# Nanobody substitutions against an HTH cro/C1-type domain

The site on this HTH cro/C1-type domain-containing protein poses a mixed chemical problem. Greasy helical side chains lie beside an arginine and a glutamate, while a nearby glycine-containing loop offers backbone polar groups. A binder has to cover the nonpolar surface without leaving the charges and backbone groups unpartnered.

Target sequence: MFVKPNAFMLLREERLKQRLTQRELAKKMGFNSPQRLANIEYGHGNLTLENALIAAKALNVSSSLFISDKVKQYV

Starting nanobody, a VHH of 123 residues: QVQLVESGGGLVQAGGSLRLSCTASGRTSSLKYVAWFRQAPGKERDRVSAIYLPKNAGWYHDSVKGRFTISRDNAKNTVYLQMNSLKPEDTAVYYCAATTSGDWLRESKYQYWGQGTQVTVSS

The predicted pose of the binder on its target:
Amino acid sequence: MFVKPNAFMLLREERLKQRLTQRELAKKMGFNSPQRLANIEYGHGNLTLENALIAAKALNVSSSLFISDKVKQYV
Amino acid sequence: QVQLVESGGGLVQAGGSLRLSCTASGRTSSLKYVAWFRQAPGKERDRVSAIYLPKNAGWYHDSVKGRFTISRDNAKNTVYLQMNSLKPEDTAVYYCAATTSGDWLRESKYQYWGQGTQVTVSS
């Protein structure tokens, strides 16, 4: 399983689609600070597999939004 | 300041391909995102694709996913939109826009805009 290279963009898109503030989602994700989520959404640092799974659970969406479970097949 | 110039638009038959270019000049080092928007007659302008420049991470609207590819040539200060399997519904004026903001979703955060290039897809 791999976090998609653009998962941080998809995270921001989904949060805004659900009309959640960064503070509200950070709280749902168990973060002590909305700044930690803001840094992730702005592309600073990496969205880890652990945080991608936490985000999917907090947003009540499939983890497949952020994570690819397919190995690239050789043609 | 930053100037953006689009090129590569034109008339193409359905099923065809075009590559749009957006060349940036001026003080470009602080840009974080470049996006392509499009506006069809009588419709609101929509974000089609965006690229996060520091990591070359691309995003696509569902209506173009799998058909369009956004990419960057840093040496030429140019962002491309490769448009394959074009449909009449893709007919629009395409604009490139750029922002220094992390808020790549909001059109109002895009500070710099090209003049637009027409793409027409005939059936």
């Amino acid at each position: 399983m791999f976090v998609k290279p653009n998962a941080f963009m998809l995270l921001r898109e989904e949060r805004l689609k659900q009309r959640l503030t960064q503070r509200e989602l950070a709280k749902k994700m168990g973060f002590n600070s909305p700044q930690r989520l803001a840094n992730i959404e702005y592309g600073h640092g990496n969205l880890t597999l652990e945080n991608a799974l936490i985000a999917a659970k907090a947003l009540n969406v499939s983890s497949s939004l952020f994570i690819s479970d397919k190995v690239k097949q050789y043609v | 300041q930053v100037q953006l110039v689009e090129s590569g638009g034109g008339l193409v038959q359905a099923g065809g391909s075009l590559r749009l270019s957006c060349t940036a000049s001026g003080r470009t080092s602080s840009l974080k995102y470049v996006a392509w928007f499009r506006q069809a007659p009588g419709k609101e302008r929509d974000r089609v694709s965006a690229i996060y420049l520091p990591k070359n991470a691309g995003w696509y609207h569902d209506s173009v996913k799998g058909r369009f590819t956004i990419s960057r040539d840093n040496a030429k200060n140019t962002v491309y939109l490769q448009m394959n399997s074009l449909k009449p519904e893709d007919t629009a004026v395409y604009y490139c826009a750029a922002t220094t903001s992390g808020d790549w979703l909001r059109e109002s955060k895009y500070q710099y805009w090209g003049q637009g290039t027409q793409v027409t897809v005939s059936s």

Numbering is sequential along each chain. Every structure, and every gain, loss or tie described here, is computed rather than measured. Each mutant is built on and compared with the incumbent, the best design up to that point. Substitutions are always in the binder and come in pairs, so their individual effects cannot be separated.

## 1. Y33P and D103N

The Y33P/D103N mutant ranks worse than the starting design, which remains the incumbent. In CDR1, Tyr33 lies against target Met9, whereas proline makes no consistent contact. In CDR3, neutral Asn103 gives up the aspartate's salt bridge to target Arg12 and rests on target Tyr42. Binder Trp104 gains contact with Arg12, apparently too little to compensate.

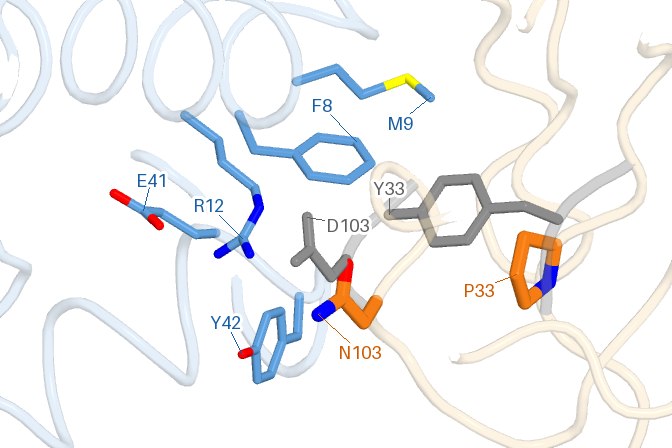
Y33P and D103N near target Phe8, Met9, Arg12 and Tyr42, with old side chains gray, new ones orange and target residues blue. Throughout, dashed lines are the polar contacts of just the one model drawn; the description keeps to bonds found in a majority of the models.

## 2. K32E and Y52F

K32E with Y52F ranks better. Lys32 in CDR1 has no regular partner, but glutamate touches and hydrogen-bonds to target His44. Phe52 in CDR2 keeps the tyrosine's contacts with target Phe8 and Gly43, suggesting that the ring suffices without its hydroxyl. Both substitutions are carried forward.

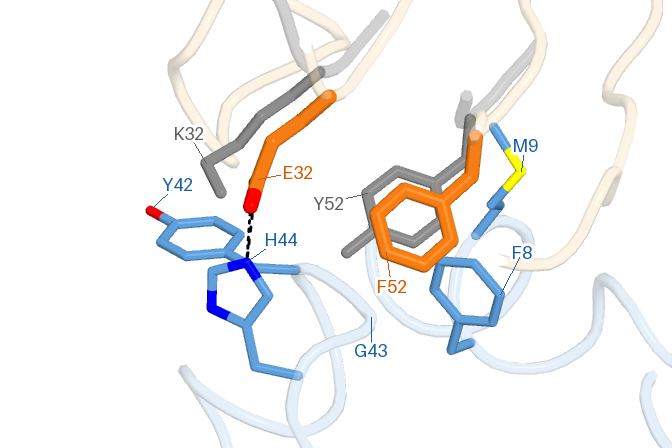
K32E and Y52F with target Phe8, Gly43 and His44.

## 3. A57V and W59I

The CDR2 pair A57V and W59I ranks about level with the incumbent and is not retained. Val57 adds target Pro5 to the alanine's contacts with Asn6 and Phe8. Ile59 keeps target Met9 and Glu13 and adds Leu10, but cannot supply the indole's hydrogen bond to Glu13.

Elsewhere, binder framework Arg47 forms a salt bridge with Glu13 and binder Leu105 reaches target Leu16, while binder Lys55 loses its bond to the target Gly43 backbone. Gains and losses may roughly cancel.

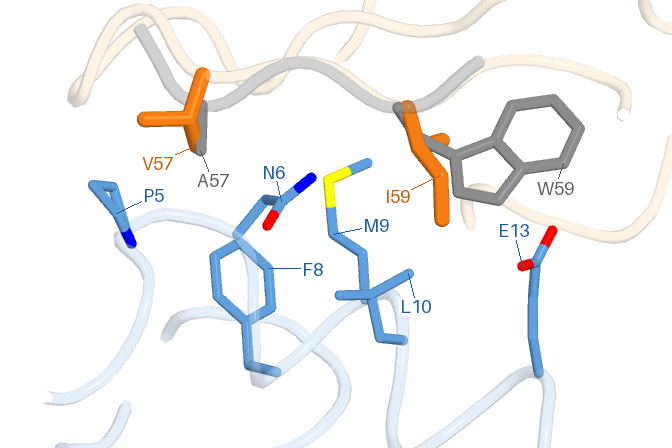
A57V and W59I with target Pro5, Asn6, Phe8, Met9, Leu10 and Glu13.

## 4. F52V and W104F

Combining F52V and W104F is predicted to diminish binding sharply, and the mutant is dropped. No reliable placement on the target emerges. In the incumbent, Phe52 covers target Phe8 and Gly43, and Trp104 in CDR3 covers target Met9. Shrinking both side chains plausibly leaves too little nonpolar contact to seat the binder.

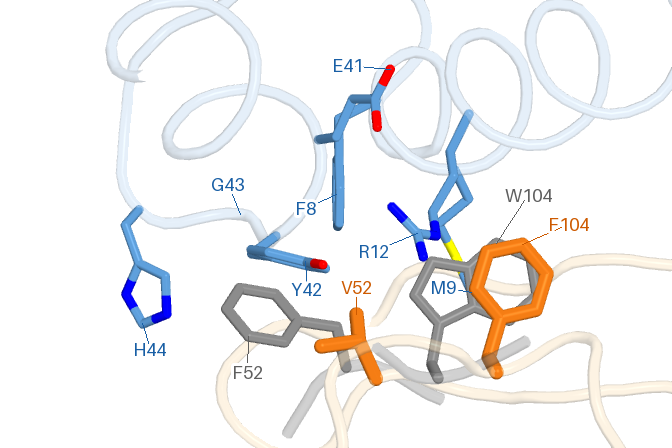
F52V and W104F with target Phe8, Met9 and Gly43.

## 5. Y33D and D103E

Y33D plus D103E ranks far worse, with no dependable model of the complex. The incumbent's Tyr33 touches target Met9 and hydrogen-bonds to the target Tyr42 backbone, while Asp103 pairs with target Arg12 and touches Tyr42. Glutamate preserves that charge with a longer reach, whereas Asp33 puts a carboxylate where a ring meets methionine. The latter seems the harsher change, though neither is isolated.

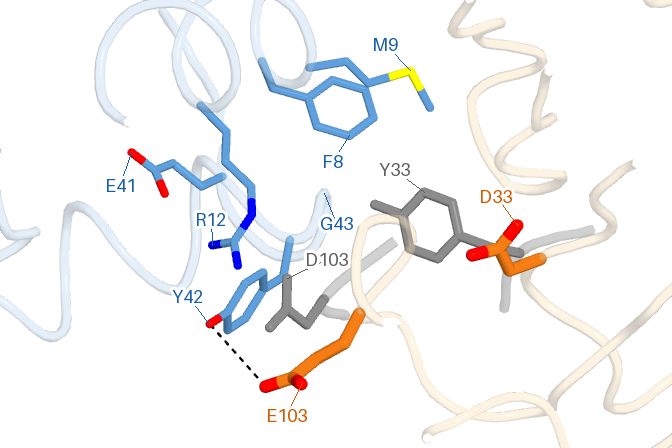
Y33D and D103E with target Met9, Arg12 and Tyr42.

## 6. Y33F and A57G

The mutant carrying Y33F and A57G also ranks far worse. Phe33 contacts target Phe8 and Met9 but lacks the hydroxyl to bond with the target Tyr42 backbone. Without alanine's methyl against target Asn6 and Phe8, Gly57 only grazes Pro5, Asn6 and Met9. Binder Lys55 also loses its bond to target Gly43, which may reflect a looser CDR2.

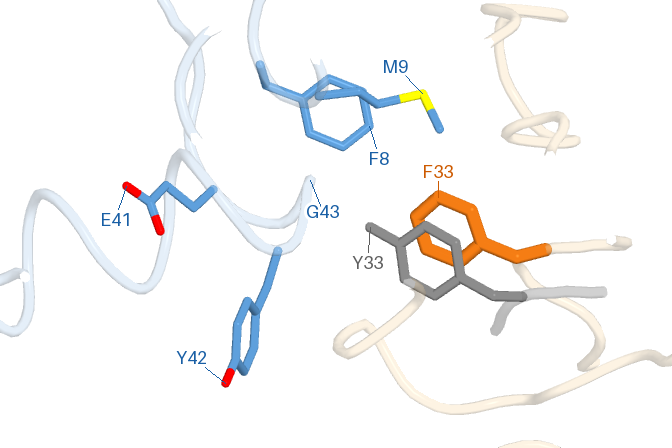
Y33F with target Phe8, Met9 and Tyr42.

## 7. A57F and L105K

With A57F and L105K, predicted binding falls steeply, and the binder cannot be placed with confidence. Ala57 sits against target Asn6 and Phe8, where a phenyl ring may not fit. Leu105 in CDR3 lies along target Arg12, so lysine could bring like charges together. The incumbent stands.

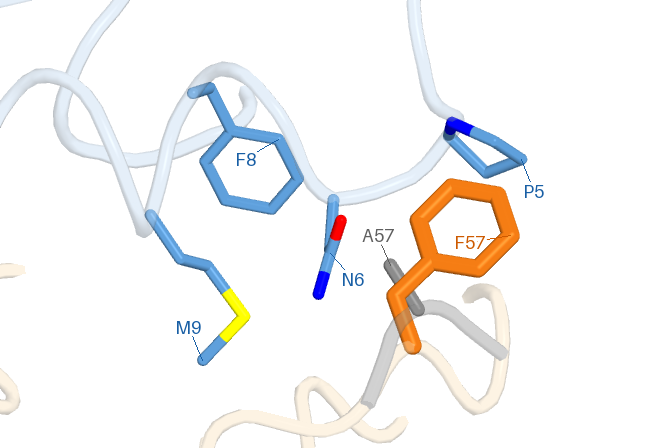
A57F with target Pro5, Asn6 and Phe8.

## 8. K55R and L105V

K55R together with L105V is predicted to boost binding. In CDR2, Lys55 bonds to the backbone of target Gly43 and Gly45; arginine keeps the Gly43 bond and adds contact with target Phe8. Leu105 touches only target Arg12, yet the smaller valine meets Arg12, Glu13 and Leu16.

CDR3 appears to settle closer to the helix. The binder Gly102 backbone now bonds to Arg12, and binder Trp104 bonds to the target Met9 backbone and touches Glu13. Binder Glu32 loses its hold on target His44, and Tyr33 its bond to target Tyr42, but both substitutions enter the incumbent.

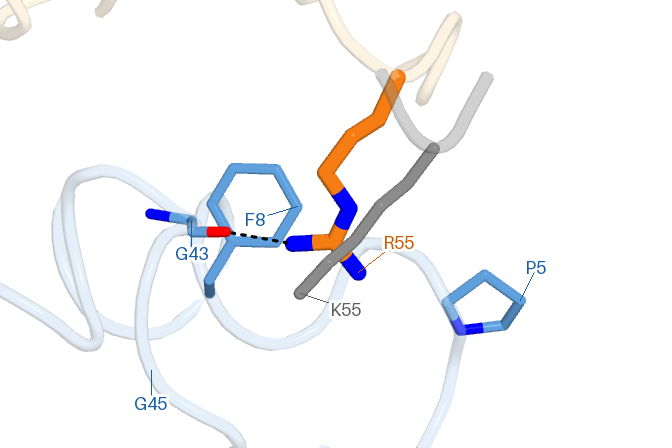
K55R with target Phe8, Gly43 and Gly45.

## 9. Y33M and R55F

Y33M and R55F produce a mutant that ranks far worse. Met33 preserves contact with target Met9 and Phe55 with target Phe8, but a phenyl ring cannot donate arginine's hydrogen bond to target Gly43. Binder Ala57 leaves Phe8, the bonds from binder Gly102 and Trp104 disappear, and binder Arg106 approaches the like-charged target Arg12. Restored links from binder Glu32 to target His44 and from Asp103 to Arg12 do not rescue it.

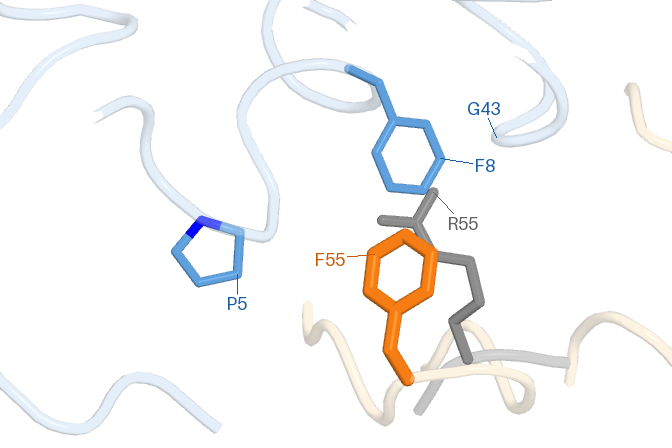
R55F with target Pro5, Phe8 and Gly43.

## 10. R55K and D103Y

The reversion R55K, paired with D103Y, ranks far below the incumbent. Lysine retains the bond to target Gly43 but not the contact with Phe8. Asp103 by now only brushes target Arg12 and Leu16, and its replacement lies on target Tyr42.

Binder Glu32 and Phe52 gain contacts with target His44, and Tyr33 bonds to Tyr42 again. However, binder Trp104 loses its bond to target Met9, and Val105 leaves target Glu13. Trading the helix for the loop appears to be a poor exchange.

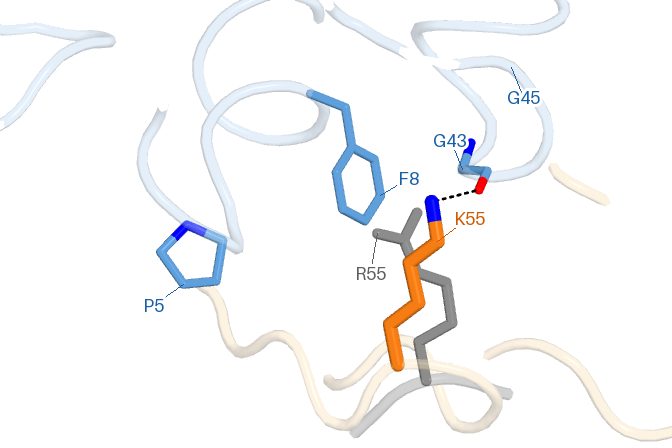
R55K with target Phe8, Gly43 and Gly45.

## 11. G58R and G102H

Replacing two glycines, through G58R and G102H, gives a mutant that ranks better and becomes the incumbent. Position 58 in CDR2 keeps its backbone hydrogen bond to target Asn6, and position 102 in CDR3 keeps its own to target Arg12. His102 additionally rests against target Tyr42, a pairing suited to its flat ring. Arg58 adds no contact, so the interface does not explain any contribution it makes.

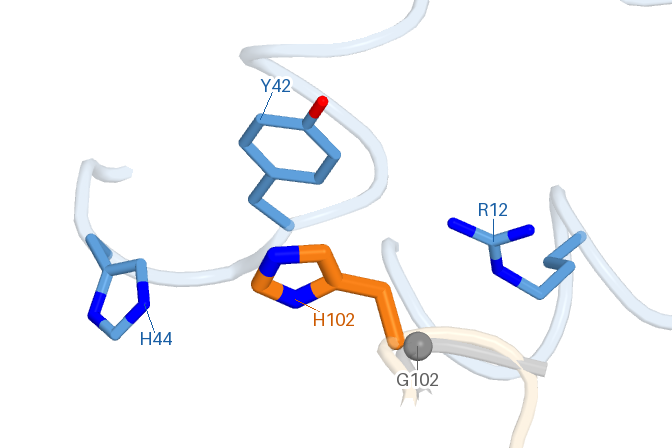
G102H with target Arg12, Tyr42 and His44.

## 12. F52W and V105Y

F52W with V105Y is predicted to diminish binding and is not kept. Trp52 meets the same target residues as phenylalanine, Phe8 and Gly43. Tyr105 retains target Glu13 and Leu16 but loses Arg12. Binder Asp103 regains its salt bridge, while the Arg47 bridge to Glu13 and the bonds from His102 to Arg12 and Trp104 to target Met9 all disappear. The added bulk may pry CDR3 from the helix.

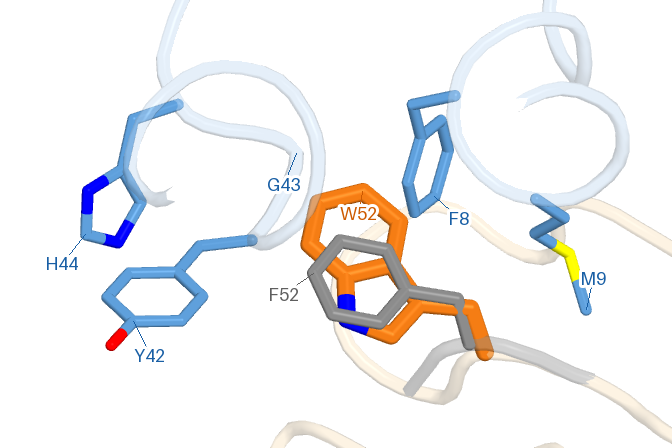
F52W with target Phe8 and Gly43.

## 13. F52Y and A57G

The F52Y/A57G mutant ranks far worse. Tyr52 stays on target Phe8 and exchanges the Gly43 contact for a hydrogen bond to the target Tyr42 backbone. Gly57 gives up target Asn6 and Phe8 and merely skims Met9. Mutant 6 shares A57G and also falls steeply, which implicates the missing methyl without proving it responsible.

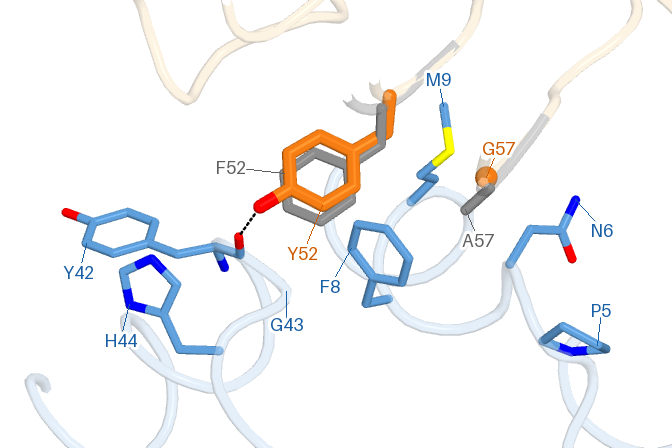
F52Y and A57G with target Asn6, Phe8, Met9, Tyr42 and Gly43.

## 14. E32P and Y33L

The adjacent substitutions E32P and Y33L rank worse than the incumbent. Glu32 has only a marginal contact with target His44 and Tyr33 lies on target Met9, whereas neither replacement engages the target consistently. Binder Arg55 gains contact with target Phe8 and Asp103 bridges to target Arg12, but His102 loses its bond to that arginine. Withdrawing CDR1 from Met9 is a plausible cost.

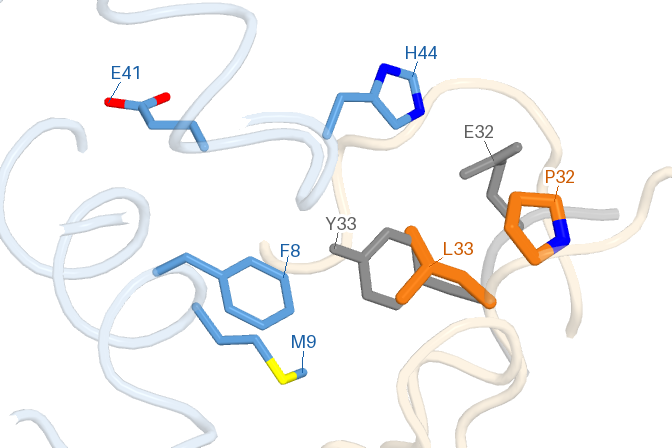
E32P and Y33L with target Met9 and His44.

## 15. Y33W and R58K

Predicted binding declines with Y33W and R58K, and the incumbent stays. Trp33 adds target Phe8 to the Met9 contact, and Lys58 keeps the backbone bond to target Asn6 while reaching target Val75. Binder Arg55 also meets Phe8, and Asp103 pairs with target Arg12. Against these gains, binder Trp104 loses its bond to the Met9 backbone. That loss may matter, but the contacts do not clearly account for the result.

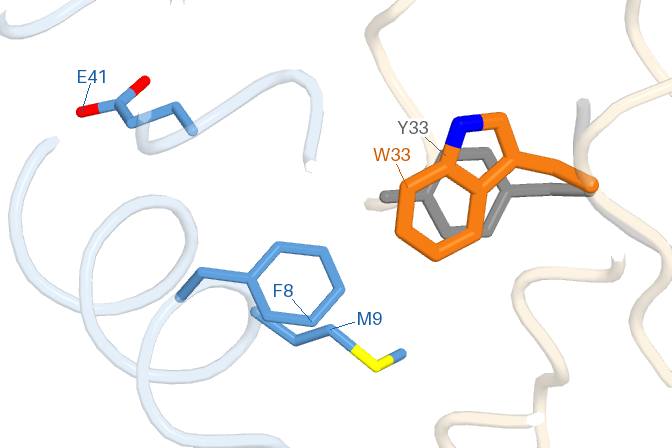
Y33W with target Phe8, Met9 and Glu41.

## 16. A57M and V105F

A57M alongside V105F ranks far worse. Met57 adds target Pro5 to Asn6 and Phe8, much as valine does in mutant 3. Phe105 keeps target Glu13 and Leu16 but trades Arg12 for Lys17, farther along the helix, and binder Arg47 loses its salt bridge to Glu13. The resemblance to mutant 12 suggests that an aromatic ring fits poorly at 105, although the long methionine may also crowd its site.

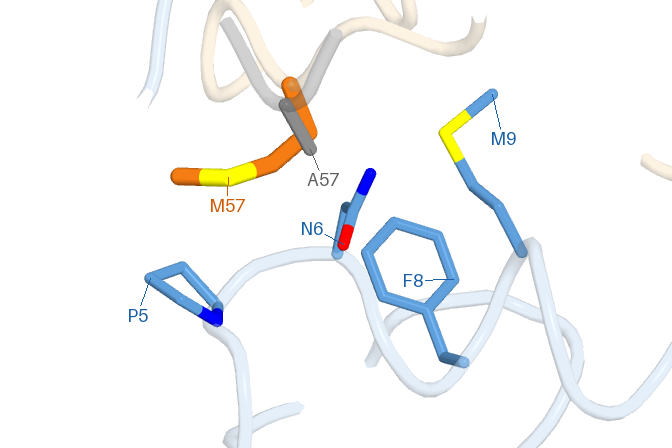
A57M with target Pro5, Asn6 and Phe8.

## 17. D103W and W104N

D103W and W104N are predicted to diminish binding greatly and are not retained. Trp104 ordinarily touches target Met9 and Glu13 and bonds to the Met9 backbone, whereas Asn104 only grazes target Gln35. Trp103 exchanges the aspartate's faint contacts with target Arg12 and Leu16 for an equally faint one with Tyr42.

The whole binder shifts. Its Tyr33 moves from Met9 to Tyr42 and its Glu32 bonds to target His44, while Trp59 and His102 lose their bonds to Glu13 and Arg12. A tryptophan next door apparently cannot replace the one at 104.

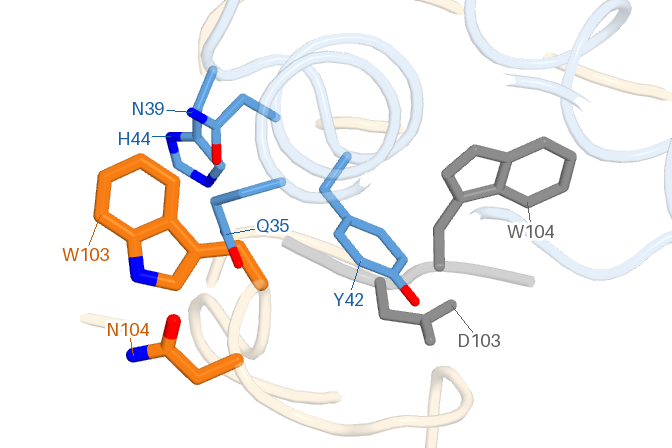
D103W and W104N with target Gln35, Asn39, Tyr42 and His44, the old binder superimposed on the new pose.

## The final design

The best design overall is mutant 11, which carries K32E, Y52F, K55R, G58R, G102H and L105V. It ranks far better than the start, and its interface is predicted with confidence.

Final sequence: QVQLVESGGGLVQAGGSLRLSCTASGRTSSLEYVAWFRQAPGKERDRVSAIFLPRNARWYHDSVKGRFTISRDNAKNTVYLQMNSLKPEDTAVYYCAATTSHDWVRESKYQYWGQGTQVTVSS

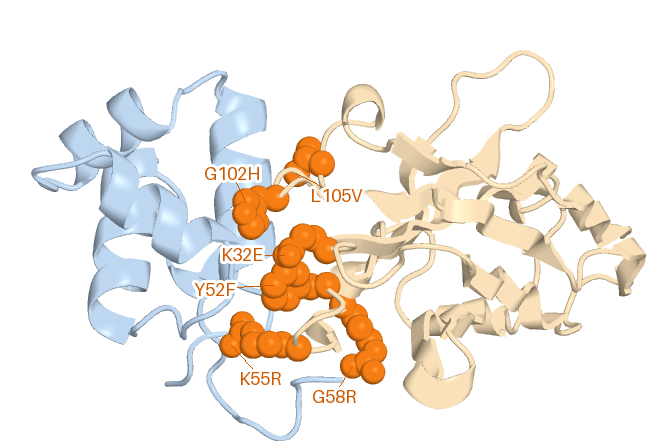
The final complex, with the target pale blue, the binder pale orange and side chains that differ from the start as orange spheres.

## What the target wants from a binder

The predictions favor aromatic cover for target Phe8 and Met9, supplied by binder Tyr33, Phe52, Trp59 and Trp104. They also favor polar partners around that patch. Binder Arg47 and Trp59 engage target Glu13, Trp104 bonds to the Met9 backbone, and the backbones of Arg58 and His102 bond to target Asn6 and Arg12.

Along the target loop, the favored arrangement has a long hydrogen-bond donor, Arg55, reaching Gly43 and Asn46, with binder Pro54 against His44 and His102 against the neighboring Tyr42. Compact nonpolar side chains suit binder positions 57 and 105: alanine or possibly valine at 57, and valine at 105 against target Arg12, Glu13 and Leu16.

The predictions disfavor mutants that replace Tyr33 or Trp104, put glycine or a large residue at 57, remove the donor at 55, or place a ring or a positive charge at 105, though each change is seen only with a partner. Regaining the Asp103 salt bridge or the Glu32 hydrogen bond is not enough in these models when CDR3 loses its other bonds to the helix carrying target Met9 and Arg12.